# Nanobody mutations against a Litoreibacter LPS-assembly lipoprotein

The target was the LPS-assembly lipoprotein from Litoreibacter, possibly a single domain of it.

Target sequence: MSSFNRRFLLLALPALTACGFEPVYGTGGSAEGLRGQIIVDAPTTKNSFDLVARLEERLGRPQAPIYGMNVALTVEEKGLAISGSNDITRYNLLGTAVYVLRDLATDQQVYKGTVNTFTAYSASVQPVSTLAAERDAQLRLMTALADKITSDLLINSGEF

Starting nanobody, numbered sequentially along the chain: QVQLVESGGALVQPGGSLRLSCAASGFTFSTIAERWYRQAPGKEREWVATILVLIGRTAYEDSVKGRFTISRDDARNTVYLQMNSLKPEDTAVYYCAKLDSYSGSYWAFTSWGQGTQVTVSS

In silico complex, binder last:
């Protein structure tokens, strides 16, 4: 058993050291090829900053990027539930992110995608608690949108 | 924070040559790309050439390939566009643009120059 395994491993070593082996047999998985390849346009709002921060966590720090990304955010708040005093007690935050991927060399759009999702928070009679709940819901929304952008990029990476 | 000044635009005959310069000054950022664009009267601004600083790759719009060359002088913080075999359709205001990243960040921004006029007339 062990002697055959050692001889098998020794026979495999020359094949692993063959010239061009690593670059030729690098997977054609364009998903792995995206890490570090995308730099995002500078954020201008708290929400876009949070979204871009999550994108960088998922897509990696750009080393020598070949793609640029711009993201346009829309957030809409909608009341869901009303108390017996006609006060809104729950809110949805609906988020849409339209993103454009450009080839940095040619400055041409190579992909455009749209993702959307929502989060919710509860309003309370304490204004500080409601503000904190809303801030948390906004952050959760940005995180979810960034994760959807990342998934969309990975699924569609063959198109760019 | 970055100021870009183009120069070298002139009136030239068809077949002539010009060298455009774009000098950058102000705060120093990590440069990702430097580009030239042009805008003819009544038309949208169009991309002409790019140099990707970190990779060393150049790229050109099809109508200028083989005639225009983009290059950098790091010591002078200047990018150039050498334009040879000029044609009347090259007449435009030429703009440089610089894509930078702020140190310690993961995002990029673009700075633009004010433009220099190139006129090619017979």
């Amino acid at each position: 058993m062990s002697s055959f395994n050692r001889r098998f491993l020794l026979l495999a070593l020359p094949a692993l050291t063959a010239c061009g082996f690593e670059p030729v047999y690098g997977t054609g998985g364009s998903a792995e090829g995206l890490r570090g390849q995308i730099i995002v346009d500078a954020p201008t709002t708290k929400n876009s900053f949070d979204l871009v921060a999550r994108l960088e966590e998922r897509l990696g720090r750009p080393q020598a990027p070949i793609y640029g990304m711009n993201v346009a955010l829309t957030v809409e708040e909608k009341g869901l539930a009303i108390s017996g005093s006609n006060d809104i007690t729950r809110y949805n935050l609906l988020g849409t992110a339209v993103y454009v991927l450009r080839d940095l060399a040619t400055d041409q759009q190579v992909y455009k995608g749209t993702v959307n999702t929502f989060t919710a928070y509860s309003a309370s009679v304490q204004p500080v608690s409601t503000l904190a709940a809303e801030r948390d819901a906004q952050l959760r929304l940005m995180t979810a949108l960034a994760d959807k952008i990342t998934s969309d990029l990975l699924i569609n990476s063959g198109e760019f | 924070q970055v100021q870009l000044v183009e120069s070298g635009g002139a009136l030239v005959q068809p077949g002539g040559s010009l060298r455009l310069s774009c000098a950058a000054s102000g705060f120093t950022f990590s440069t990702i790309a430097e580009r030239w664009y042009r805008q003819a009267p009544g038309k949208e601004r169009e991309w002409v050439a790019t140099i990707l600083v970190l990779i060393g790759r150049t790229a050109y719009e099809d109508s200028v390939k083989g005639r225009f060359t983009i290059s950098r002088d790091d010591a002078r913080n200047t990018v150039y566009l050498q334009m040879n075999s000029l044609k009347p359709e090259d007449t435009a205001v030429y703009y440089c643009a610089k894509l930078d990243s702020y140190s310690g960040s993961y995002w990029a921004f673009t700075s633009w120059g004010q433009g220099t006029q190139v006129t090619v007339s017979s």

All structures and binding effects described here were predicted by computation, and none was measured.

## Round 1: Y106L

Y106L replaced the binder's CDR3 residue Tyr106, which lay against target Glu56, Arg61 and Pro62. The predicted effect on binding was an impairment, so the starting design remained the template. The binder shifted, placing Leu106 against target Ile39, Asp41 and Gly68, while its Tyr37 lost a hydrogen bond to target Asp107. In this version of the loop, leucine apparently could not hold the ring's place.

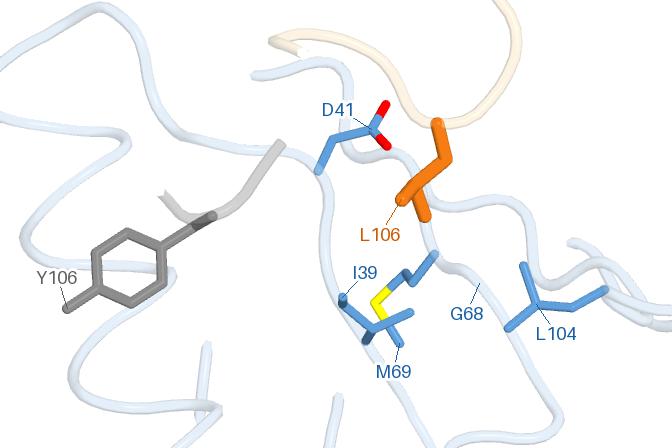
Y106L near target Ile39, Asp41 and Gly68 (blue), with the old side chain (gray) overlaid on the pose of the new one (orange). These views use one predicted model apiece and draw its polar contacts as dashes; the description keeps to bonds found in a majority of the models.

## Round 2: W107G

W107G removed a large CDR3 side chain that touched target Ala42, Pro43, Phe49 and Val52. The mutant was predicted to bind more readily and became the template. Gly107 only grazed target residues 39 to 42, but binder Tyr102 reached target Ala42, and binder Tyr106 moved to target Phe49 and Ala53. Losing the bulk probably let the loop settle differently.

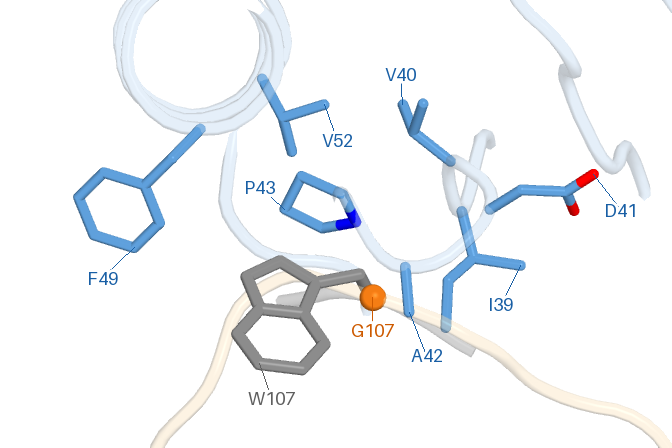
W107G beside target Ile39 to Pro43, Phe49 and Val52.

## Round 3: Y106N

Y106N put a small amide in place of the ring resting on target Phe49 and Ala53. Had it been adopted, the target was expected to be held far more weakly. The binder changed position, and Asn106 met target Asp41, forming a backbone hydrogen bond. A polar side chain was probably a poor match for the nonpolar patch.

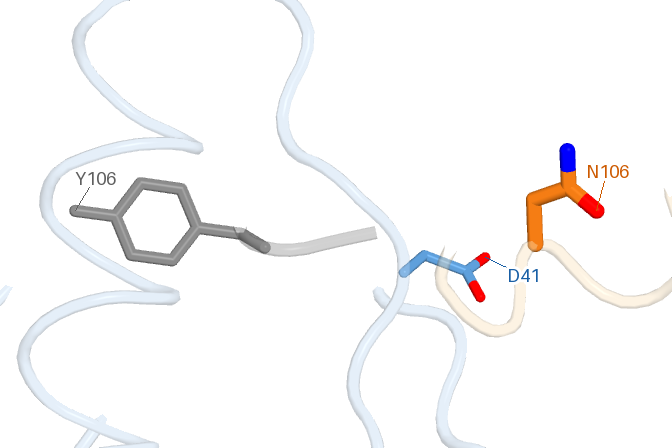
Y106N near target Asp41, with the old binder overlaid on the new pose.

## Round 4: G104E

G104E added an acid at CDR3 Gly104, which had only brushed target Arg61. Predicted binding went down, and the mutation was dropped. Glu104 formed a salt bridge with that arginine, but binder Tyr102 left target Ala42. The charge pair may not have repaid the loss of glycine's backbone freedom.

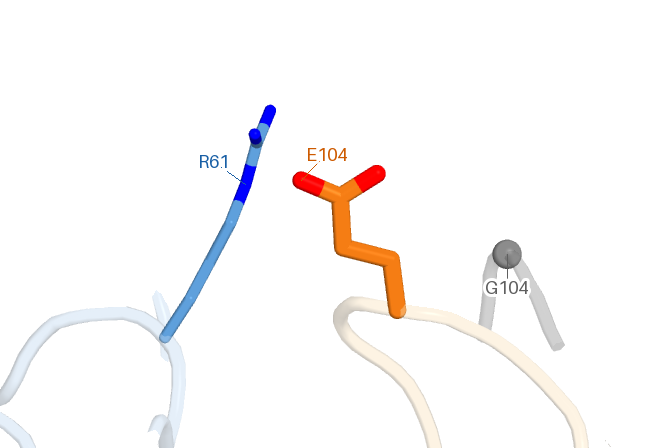
G104E near target Arg61, with the old binder overlaid on the new pose.

## Round 5: S101I and Y106P

S101I and Y106P altered CDR3, where Ser101 skimmed target Ile39 and Tyr106 lay on target Phe49 and Ala53. The pair was a predicted improvement and entered the template. Ile101 rested on target Ile39, and Pro106 on target Pro43 and Phe49. Binder Gly107 gained a backbone hydrogen bond to target Glu56, while binder Ile32 and Phe109 reached target Pro65 and Ala42, respectively. Added nonpolar contact and a stiffer loop were both plausible causes, but neither mutation was tried alone.

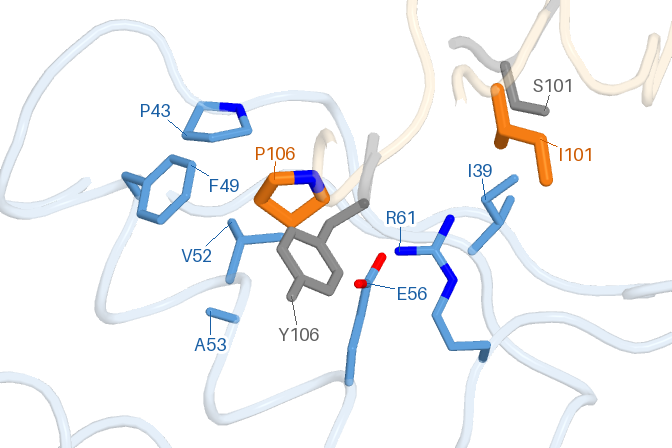
S101I and Y106P with target Ile39, Pro43, Phe49 and Ala53.

## Round 6: R57H

R57H shortened CDR2 Arg57, which leaned on target Ala105. The binder was modelled to bind about as before, and the template kept arginine. His57 scarcely reached that alanine, suggesting that the contact mattered little.

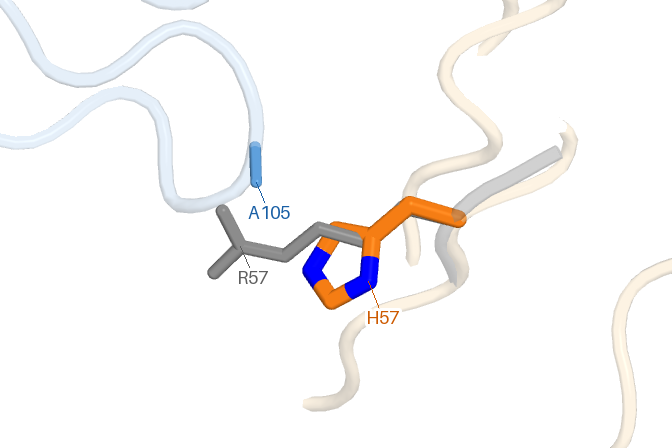
R57H near target Ala105, with the old binder overlaid on the new pose.

## Round 7: P106I

P106I exchanged the binder proline that touched target Pro43 and Phe49. With it, the target was expected to be held about equally tightly, so the template stood. Ile106 kept both contacts and added the target's helical Val52, Ala53 and Glu56. Binder Gly107 lost its hydrogen bond and binder Ile32 left target Ile39, which perhaps cancelled the gain.

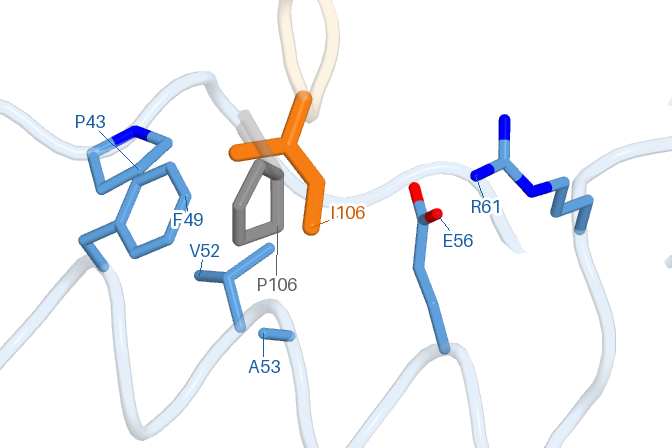
P106I with target Pro43, Phe49, Val52, Ala53 and Glu56.

## Round 8: A108G

A108G trimmed CDR3 Ala108, which touched target Ile39 and made backbone-to-backbone hydrogen bonds with target Val40 and Ala42. Computed binding went up, and the mutation was carried forward. Gly108 kept those bonds, binder Leu99 reached target Ile39, and binder Tyr102 and Ser105 gained backbone hydrogen bonds to target Arg61. Removing the methyl group probably let the rest of the loop fit more closely.

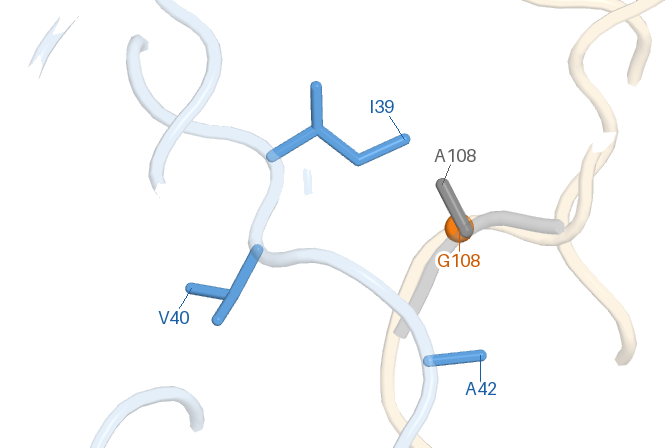
A108G beside target Ile39, Val40 and Ala42.

## Round 9: P106L

P106L replaced binder Pro106, which by then covered target Pro43, Phe49, Val52 and Ala53. The prediction was a wash, and proline stayed. Leu106 kept these partners and added target Glu56. Gains elsewhere, including binder Ile101 on target Ile39, may have been offset as binder Ile32 left that residue and binder Tyr102 lost its bond to target Arg61. Unlike in round 1, leucine was tolerated, suggesting that the surrounding loop mattered.

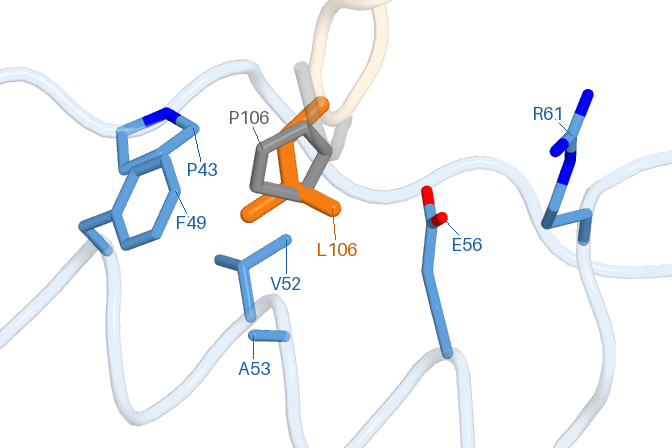
P106L with target Pro43, Phe49, Val52, Ala53 and Glu56.

## Round 10: R57Y

R57Y put an aromatic ring where binder Arg57 met target Ala105. This variant was predicted to bind much as before and was not kept. Tyr57 touched the same alanine, with which binder Trp47 gained contact and binder Ala59 lost it. The positive charge seemed dispensable.

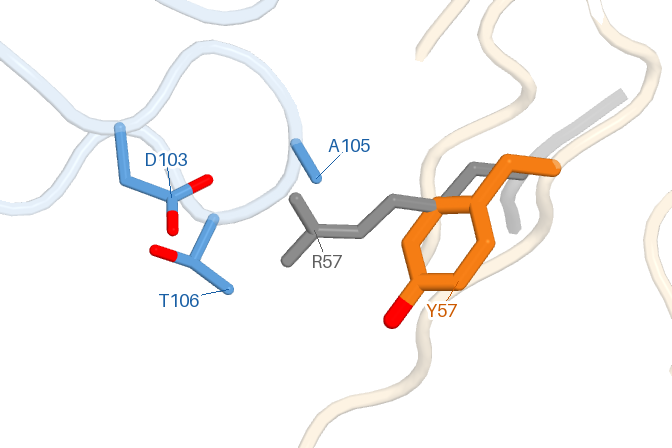
R57Y near target Asp103, Ala105 and Thr106.

## Round 11: L54G and G108A

L54G removed the CDR2 side chain on target Ala64, and G108A restored a methyl where the binder's backbone paired with target Val40 and Ala42. Had both been adopted, the modelled hold on the target would have been far weaker. The binder moved, neither new residue kept a stable contact, and binder Tyr102 and Ser105 lost their bonds to target Arg61. Round 8 suggested that alanine explained some of the drop, but the share due to L54G was not isolated.

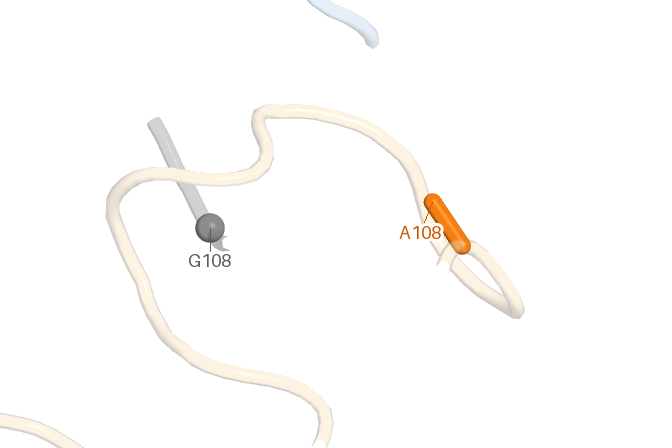
G108A with the old binder overlaid on the new pose and no target residue near enough to show.

## Round 12: T50I and R57Y

T50I and R57Y changed two CDR2 residues touching target Ala105, with Thr50 also hydrogen bonded to its backbone. Predicted binding fell sharply, and the pair was rejected. The variant could not be placed reliably on the target, so its contacts were unknown. Since R57Y alone had been neutral, suspicion fell on T50I and the lost hydroxyl, although a joint effect remained possible.

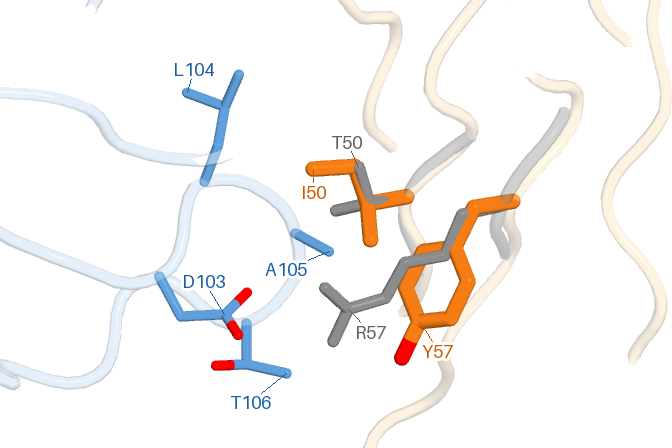
T50I and R57Y overlaid on the template's pose, near target Asp103 to Thr106.

## Round 13: I101G and P106Y

I101G stripped a binder side chain lightly touching target Ile39, Arg61 and Pro62, while P106Y replaced the proline on target Pro43, Phe49, Val52 and Ala53. The computed result was a large impairment, and the template was unchanged. Gly101 hardly reached target Ile39, and binder Ile32 and Leu99 both left it. Tyr106 sat on target Val52, Ala53 and Glu56, away from Pro43 and Phe49. A looser loop with less nonpolar contact was a likely cause, though neither mutation could be blamed alone.

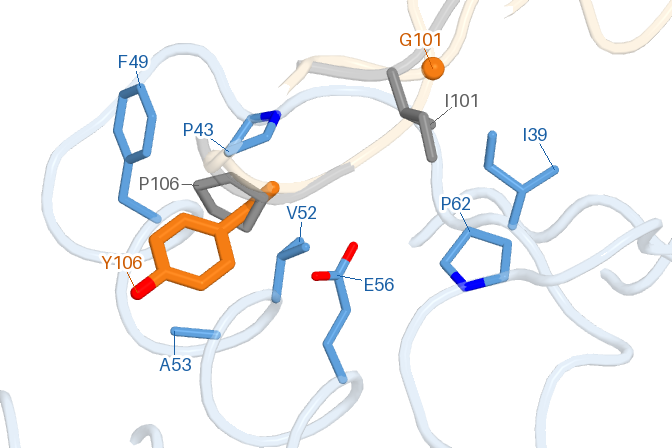
I101G and P106Y with target Ile39, Pro43, Phe49, Val52, Ala53 and Glu56.

## Round 14: L99W

L99W enlarged CDR3 Leu99, which rested on target Ile39. The mutant was predicted to bind less readily, so leucine stayed. Trp99 found no lasting partner on the target, probably because its broad ring did not fit where leucine had.

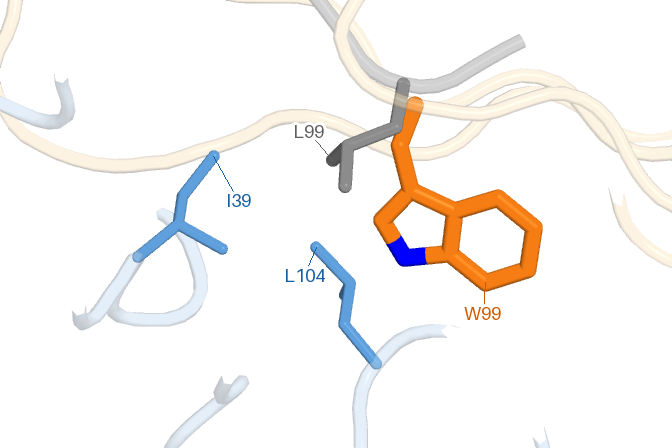
L99W near target Ile39 and Leu104.

## Round 15: R57S

R57S cut back the binder arginine lying on target Ala105. With serine, the target was expected to be held about equally tightly, and the template was retained. Ser57 made no consistent contact, and binder Tyr102 lost its bond to target Arg61. Neither interaction appeared essential.

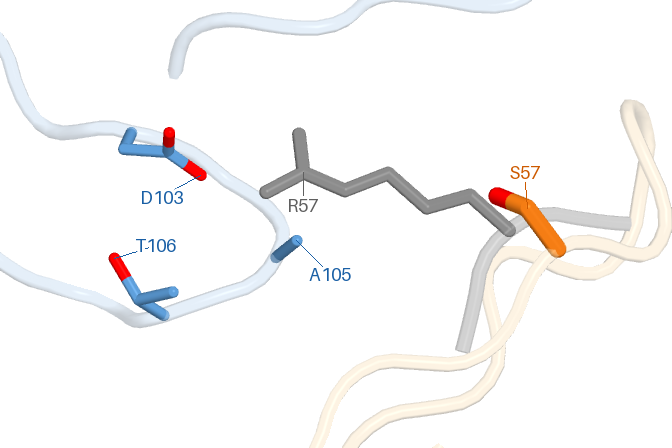
R57S near target Asp103, Ala105 and Thr106.

## Final design and what the target favored

The best design was the round 8 template, carrying S101I, Y106P, W107G and A108G. It was predicted to bind far better than the start, with a confidently modelled interface.

Final sequence: QVQLVESGGALVQPGGSLRLSCAASGFTFSTIAERWYRQAPGKEREWVATILVLIGRTAYEDSVKGRFTISRDDARNTVYLQMNSLKPEDTAVYYCAKLDIYSGSPGGFTSWGQGTQVTVSS

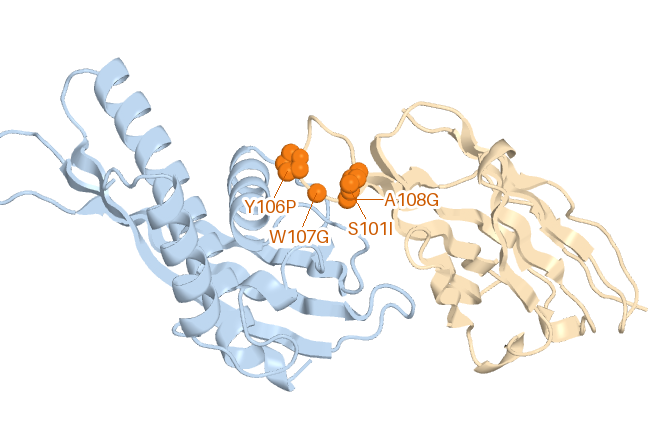
The final complex, with the target pale blue, the binder pale orange and the mutated side chains as orange spheres.

The predictions favored a CDR3 that engaged the target through backbone hydrogen bonds. Glycine suited binder position 107, bonded to target Glu56, and position 108, paired with target Val40 and Ala42. Binder residues 102, 103 and 105 held target Arg61. In this loop, position 106 suited a nonpolar, nonaromatic residue facing target Pro43 and the helix at Phe49 to Ala53, with proline, isoleucine and leucine about equal. Aliphatic binder residues at 32, 99 and, more loosely, 101 gathered around target Ile39.

In CDR2, the predictions supported keeping Thr50 on target Ala105 and Leu54 on target Ala64, though only paired mutations tested them. Position 57 accepted histidine, tyrosine and serine. The predictions disfavored tryptophan at binder positions 99 and 107, asparagine at 106 and glutamate at 104, even though that glutamate made a salt bridge.